Interviewer: The target is a DUF1064 domain-containing protein from Aquimarina, possibly one domain of it: MREDFALHYADRRAKERGYDAYRIVYREFVIPAMGSLKFQAYNELWLVTHIDWGLMVKSDYGRYDHWYTKEIRENAHEHGDRIEIVNTRKYQRKIRFLQVILKTNTDDGSKT

The starting nanobody, numbered sequentially, is: QVQLQESGGGLVQAGSSLRLACAATGSIALILTTGWYRQAPGKQRGMVAIINGGGNRIYADSVKGRFTISRDNAKNTVYLQMNSLKPEDTATYYCHADAIVEIDGLYKRGDYWGQGTQVTVSS

Predicted starting complex, target first:
């Protein structure tokens, strides 16, 4: 999705989950040939902004890959909790995310 | 900090035209909805014209066909072209923006208002 659309989407989703503030980090991963990457993203939203053909994203929110993008609405790009990215190709592939770190005004890091 | 600055108000004769401008400055990440409201003495503030992020424009019935809202995203500026002005259009005109701001990496949505510009239309 486009970056400005992703920001509006992130704001709406944060509000729906009870958060009025958030931090944004732009993430890019290069996944090795036939490799995978697993990580945990609790209290975060990971929005797919670019995915190379042959990558699959699996999370507690569902599955997102090239074949599903035509049949699944915009919110299929949203992932969280336990995330795995799998490369089904014999050469490296790239994926980009908008990482949304959910905050409230009380969680804004007044301890700086 | 976000700041909205109106300009273009004044005293004009009925039937004249004015063009209001509202420049938004500061820590703006994204403007979602923006536009113009007006308030005459003893009245509640009412919507005049708004434009959303998709470019849809909404006008109060009393100004349709006479007023045109437009937006310059590169300048974060919204304009109100007011033609065929009537004494009933006399009011303080306020700029509004529903915007996402970013301060030190923290994103938050808010409603922002300008200080107002006076439009007076004499008979």

Designer: Every structure and outcome here comes from computer prediction, not laboratory measurement.

Interviewer: What happens with D104N? The binder's Asp104, in CDR3, has a backbone hydrogen bond to the target's Arg23.

Designer: The mutant outperforms the start in silico and becomes the working design. Asn104 keeps that bond, so contacts don't explain the gain. Shedding a negative charge may suit the loop.

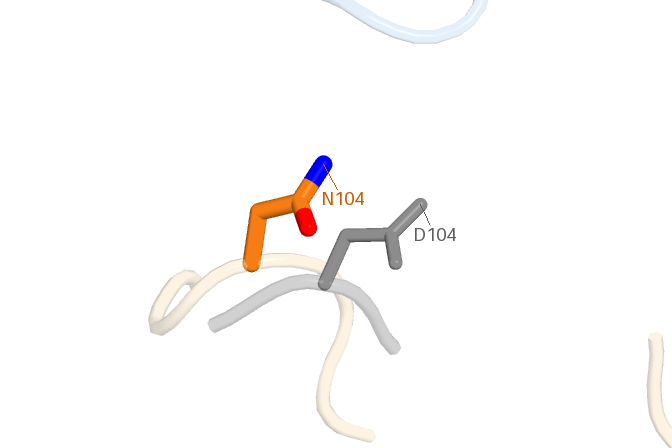
D104N, with no target residue close enough to draw; close-ups show old side chains gray, new ones orange and target residues blue. Each close-up shows one of several predicted models, with close polar atoms joined by dashes; the discussion ignores those that don't recur across predictions.

Interviewer: And L30F with G105V? Leu30, in CDR1, rests against the target's helical Asp4, Leu7 and His8, while CDR3's Gly105 grazes its strand residues Tyr22 and Arg23.

Designer: By the model, this mutant is far less likely to bind. Phe30 loses the target's Leu7, and Val105 meets its Arg23. The binder's Asn104 loses its bond, and Leu106 leaves the target's Ala21 and Tyr22. Either bulkier residue could be disturbing the fit.

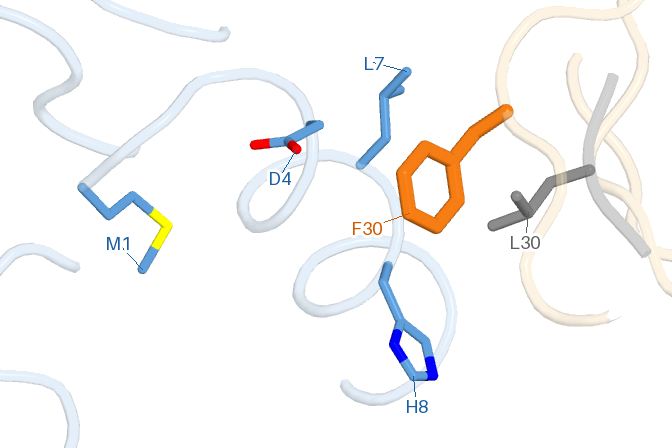
L30F beside target Asp4, Leu7 and His8.

Interviewer: What about R109M? CDR3's Arg109 lies against the target's Asp11 and forms a salt bridge with it.

Designer: It underperforms badly in silico, with no reliable placement on the target. Methionine is long but uncharged, so the charge pair probably anchors the loop.

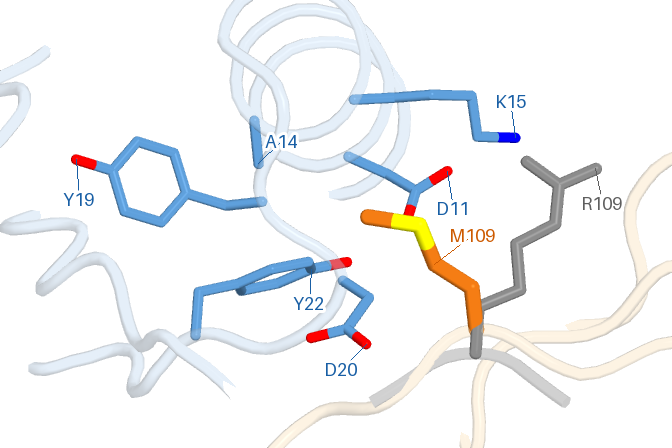
R109M near target Asp11 and Lys15.

Interviewer: How does I28D fare? Ile28, in CDR1, makes no lasting target contact.

Designer: Binding becomes much less likely, by the model, and the complex is uncertain. No lost contact accounts for that. Isoleucine may support CDR1's shape in a way that charged aspartate cannot.

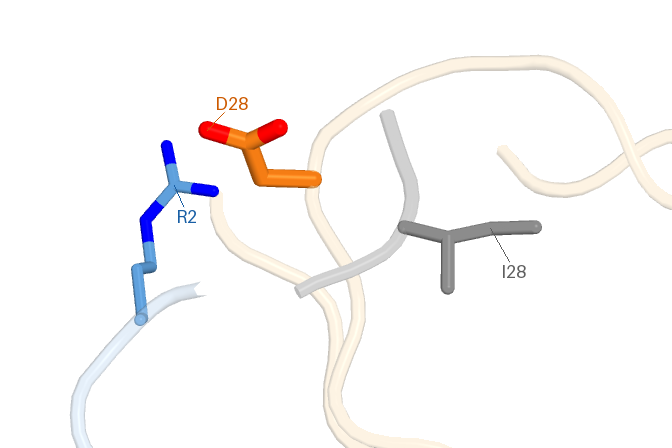
I28D, overlaid on the working design's pose, near target Arg2.

Interviewer: Take I28R with L30Y, changing that same isoleucine and the leucine against the target's Asp4, Leu7 and His8.

Designer: The pair heavily underperforms in silico. Arg28 finds no stable partner, and Tyr30 keeps only the target's Leu7. The ring may fit the helix poorly, though the charge at 28 could also be responsible.

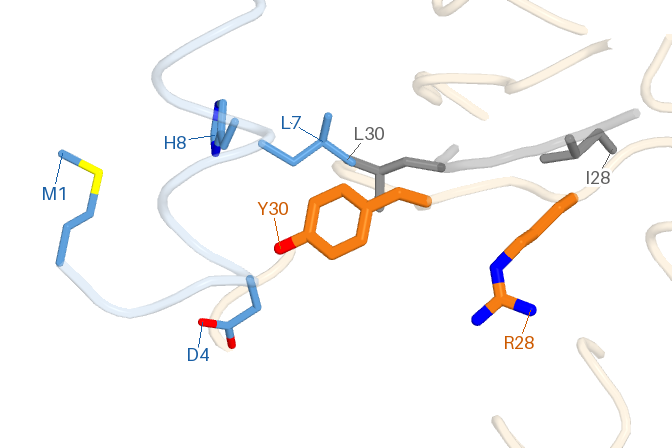
L30Y and I28R with target Asp4, Leu7 and His8.

Interviewer: And L30G alone, removing that leucine's side chain from the helix?

Designer: It is less likely to bind, by the model. Gly30 only brushes the target's Leu7, suggesting that leucine's nonpolar bulk provides useful packing.

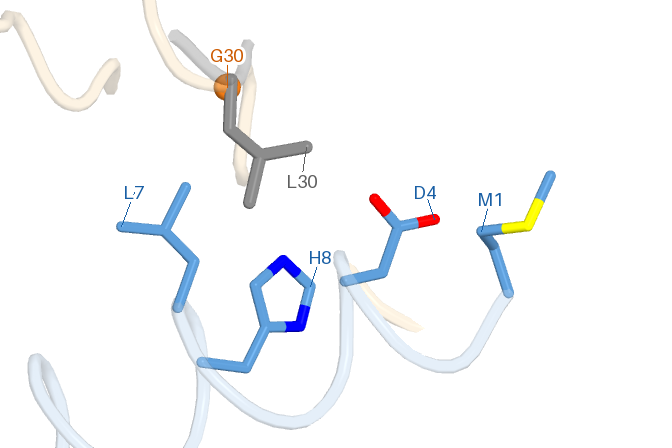
L30G beside target Asp4, Leu7 and His8.

Interviewer: What about G105F with R109Q? Gly105 skims the target's strand, and Arg109 pairs with its Asp11.

Designer: In silico, the mutant underperforms by a wide margin and has no dependable pose. Glutamine can hydrogen-bond but cannot form a salt bridge. That fits the methionine result, although Phe105 may contribute.

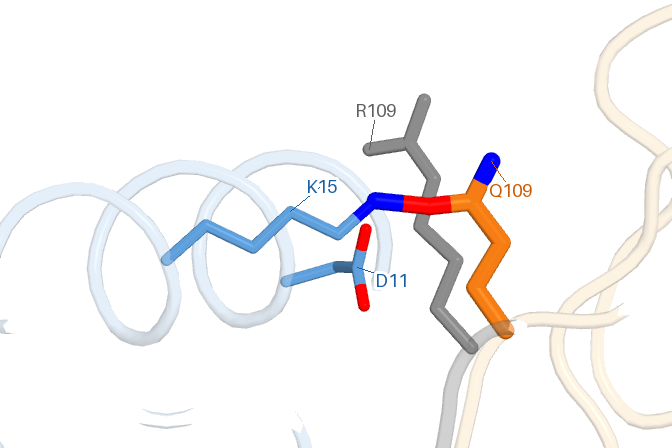
R109Q with target Asp11 and Lys15.

Interviewer: Consider I100Y, G105D, L106I and K108R, all in CDR3. Ile100 contacts the target's Leu7 and Asp11, and Leu106 its Ala21, Tyr22, Arg23 and Lys103. Gly105 grazes the strand, and Lys108 the target's Asp20.

Designer: This combination is far less likely to bind, by the model, which cannot place it with confidence. Reshaping two packing side chains may spoil the fit, but no single edit can be blamed.

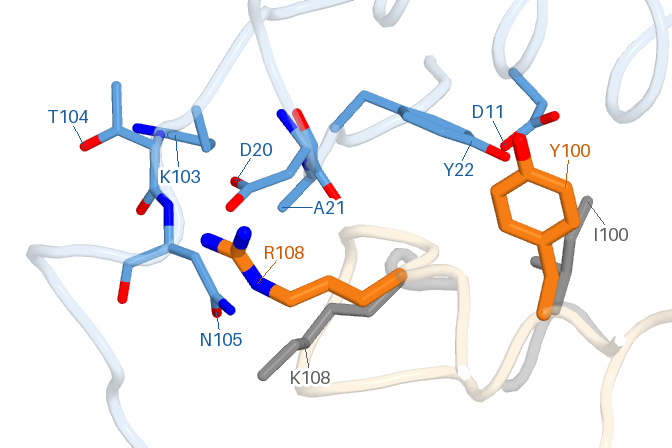
I100Y and K108R, overlaid on the working design's pose, near target Asp11, Asp20 and Ala21.

Interviewer: And L32I, E102F, L106R and Y107L? CDR1's Leu32 touches the target's His8, Glu102 has no steady partner, and Leu106 covers the strand. Tyr107 contacts the target's Leu7, Tyr22 and Ile24, with a backbone-to-backbone hydrogen bond to Tyr22.

Designer: They underperform severely in silico, leaving the pose unresolved. Arg106 would bring positive charge near the target's Arg23 and Lys103, and Leu107 lacks the ring. Either might hurt.

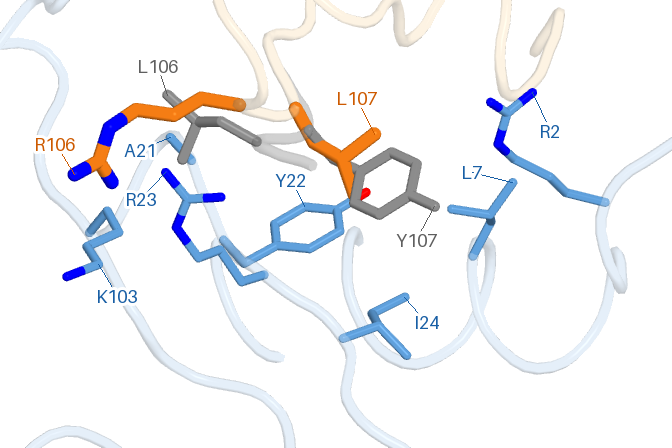
Y107L and L106R, overlaid on the working design's pose, near target Tyr22, Arg23 and Lys103.

Interviewer: How about I28L, L30I, L32F and Y107D? Ile28 has no regular contact, both leucines lie on the helix, and Tyr107 spans helix and strand.

Designer: By the model, the mutant is much less likely to bind, and no trustworthy pose emerges. Aspartate beside the target's nonpolar Leu7 and Ile24 is a plausible cause, though the CDR1 edits cloud that.

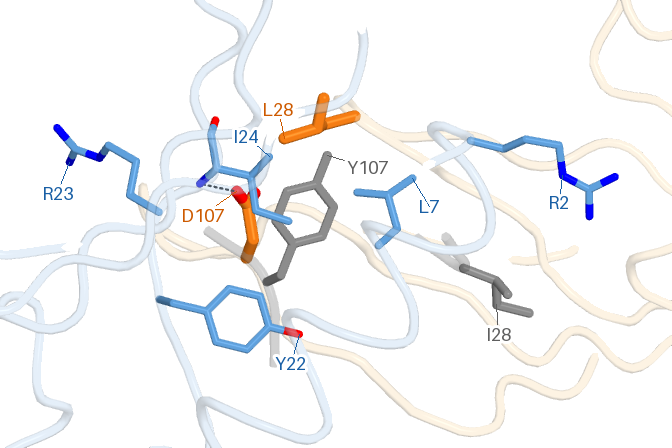
Y107D and I28L near target Arg2, Leu7, Tyr22 and Ile24.

Interviewer: What does A29I do? CDR1's Ala29 just reaches the target's Leu7.

Designer: It underperforms in silico. Ile29 packs against Leu7, but the binder's Leu30 loses that contact and Asn104 loses its hydrogen bond. The added bulk seems to displace existing interactions.

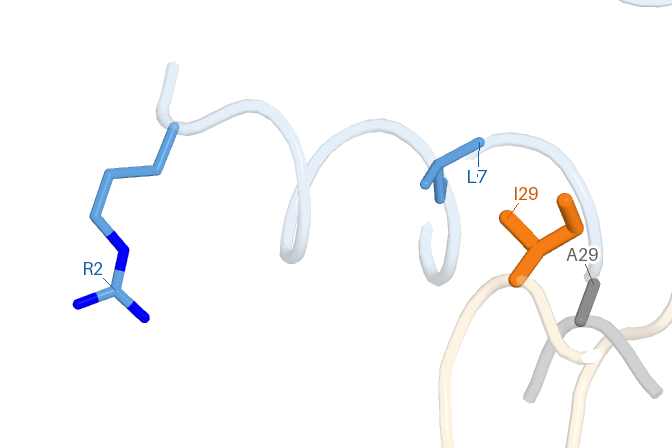
A29I with target Arg2 and Leu7.

Interviewer: And Y107R alone, replacing the ring against the target's Leu7, Tyr22 and Ile24?

Designer: Binding is far less likely, by the model, and the placement is unreliable. This edit isolates position 107, where a flexible, charged side chain probably suits the largely nonpolar patch poorly.

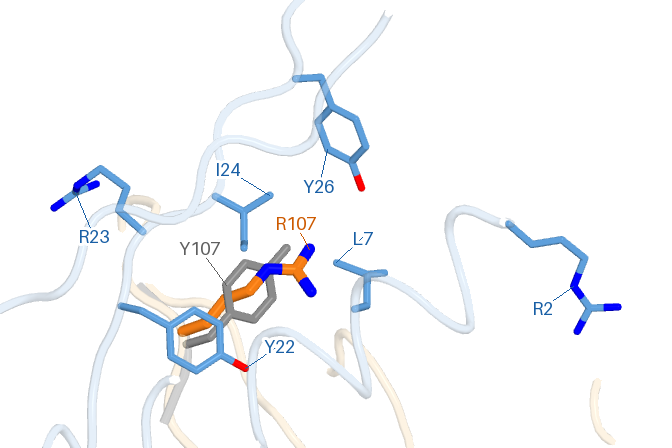
Y107R near target Leu7, Tyr22 and Ile24.

Interviewer: Take L30G, G105H, L106I and Y107F. Leu30 sits on the helix, Gly105 and Leu106 along the strand, and Tyr107 across both.

Designer: The mutant greatly underperforms in silico, and its pose shifts. Phe107 retains tyrosine's contacts and backbone bond, adding the target's Arg23. But Gly30, His105 and Ile106 make only glancing contact, and Asn104's bond disappears. Keeping a ring apparently cannot offset loose packing elsewhere.

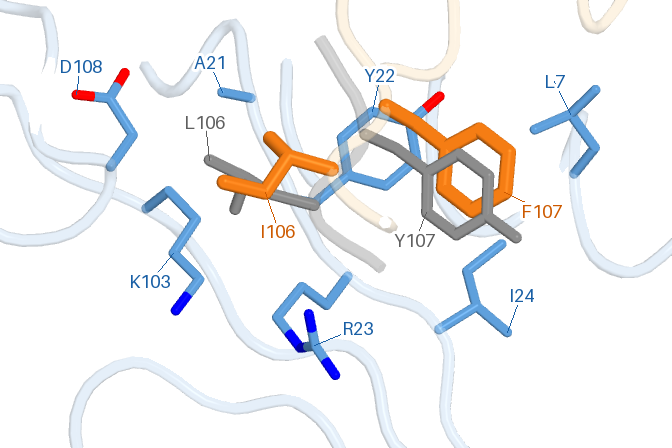
Y107F and L106I with target Leu7, Ala21, Tyr22, Arg23 and Ile24.

Interviewer: What about A29V, L32F, E102N and L106F? Ala29 grazes the target's Leu7, Leu32 meets its His8, Glu102 has no steady partner, and Leu106 covers the strand.

Designer: This mutant is less likely to bind, by the model. Val29 packs against Leu7, Phe32 keeps His8, and Asn102 stays unengaged. Phe106 holds only the target's Arg23, and Asn104's bond goes. Reduced strand contact may explain the decline.

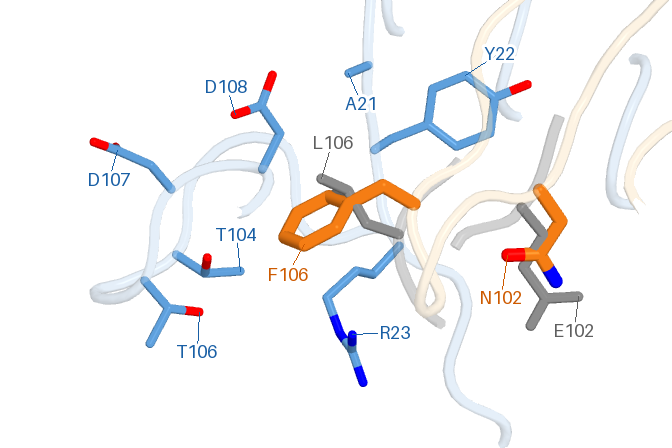
L106F and E102N near target Ala21, Tyr22 and Arg23.

Interviewer: And L30Q with Y107G? Both original residues touch the target's Leu7, among other neighbors.

Designer: In silico they underperform sharply, with no credible pose. A polar residue at 30 and no side chain at 107 probably strip away much of the nonpolar packing.

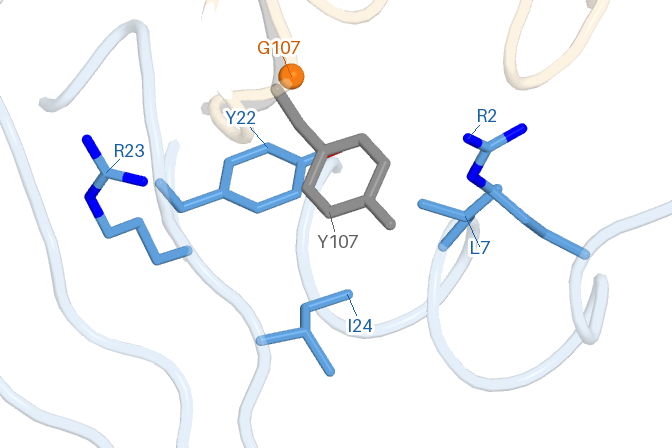
Y107G, overlaid on the working design's pose, near target Leu7, Tyr22 and Ile24.

Interviewer: How do L32M and G53S fare? Leu32 rests on the target's His8, and Gly53, in CDR2, has no lasting contact.

Designer: The mutant is more likely to bind, by the model, and becomes the working design. Met32 keeps His8, Ser53 lightly touches it, and the binder's Lys108 now packs against the target's Ala21. A flexible methionine and a small hydroxyl may fit around the histidine better, but their contributions aren't separable.

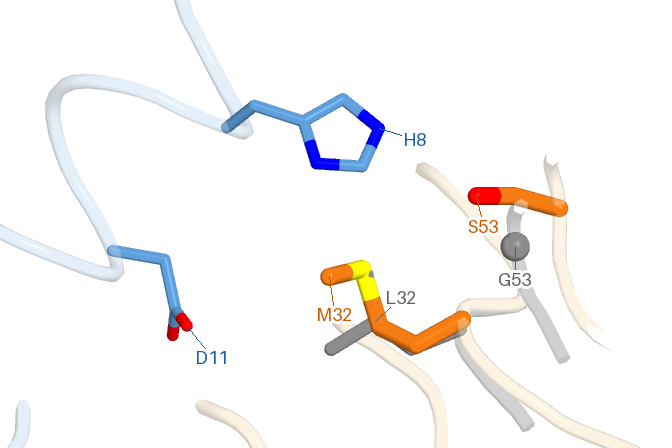
L32M and G53S with target His8 and Asp11.

Interviewer: And K108R alone, now that Lys108 lies against the target's Ala21?

Designer: It performs about the same in silico, so the working design stands. Arg108 hydrogen-bonds to the target's loop residue Asn105 instead, and Leu30 picks up packing on the target's Asp4. The exchange appears to be an even one.

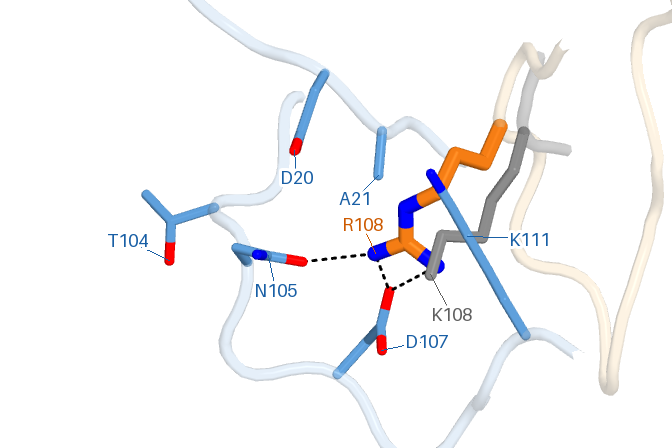
K108R near target Asp20, Ala21 and Asn105.

Interviewer: What about T33S, A99V, V101I and K108R? Thr33 in CDR1 and Ala99 and Val101 in CDR3 have no steady target contact, while Lys108 meets the target's Ala21.

Designer: This mutant outperforms the working design in silico and replaces it. Arg108 packs against Ala21, and the other three still make no steady contact, so the gain has no obvious source at the interface. Since K108R alone is neutral, the others may help by shaping the loops, perhaps together with it.

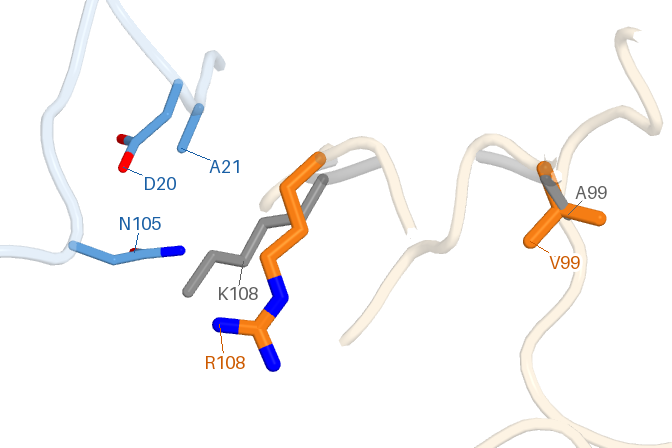
K108R and A99V with target Asp20, Ala21 and Asn105.

Interviewer: Which design is best overall?

Designer: That one, carrying L32M, T33S, G53S, A99V, V101I, D104N and K108R. By the model, it is far more likely to bind than the start, and its interface is confidently predicted. Its sequence is: QVQLQESGGGLVQAGSSLRLACAATGSIALIMSTGWYRQAPGKQRGMVAIINSGGNRIYADSVKGRFTISRDNAKNTVYLQMNSLKPEDTATYYCHADVIIEINGLYRRGDYWGQGTQVTVSS

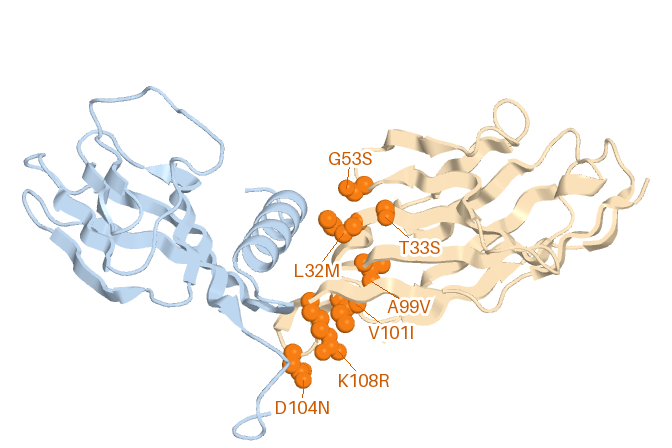
The final complex, with the target pale blue, the binder pale orange and side chains that differ from the start as orange spheres.

Interviewer: So what does this target want from a binder?

Designer: The predictions favor a binder that covers the helix and neighboring strand together. In CDR3, they favor an aromatic Tyr107 against the target's Leu7, Tyr22 and Ile24, with its backbone bonded to Tyr22. They also favor a positive Arg109 paired with the target's Asp11, despite the like charge of its nearby Lys15. The binder's Leu106 spreads over the strand, Asn104 keeps the backbone bond to the target's Arg23, and lysine or arginine serves at 108.

Along the helix, the favored design places medium-sized nonpolar side chains at binder positions 30, 32 and 100, and its small, polar Ser53 hydrogen-bonds to the target's His8.

The predictions argue against neutralizing binder position 109, putting charge at 28 or 107, enlarging Ala29, or stripping Leu30's side chain. Rings at 30 and replacements for Gly105 or Leu106 also fare poorly, though they appear only alongside other edits.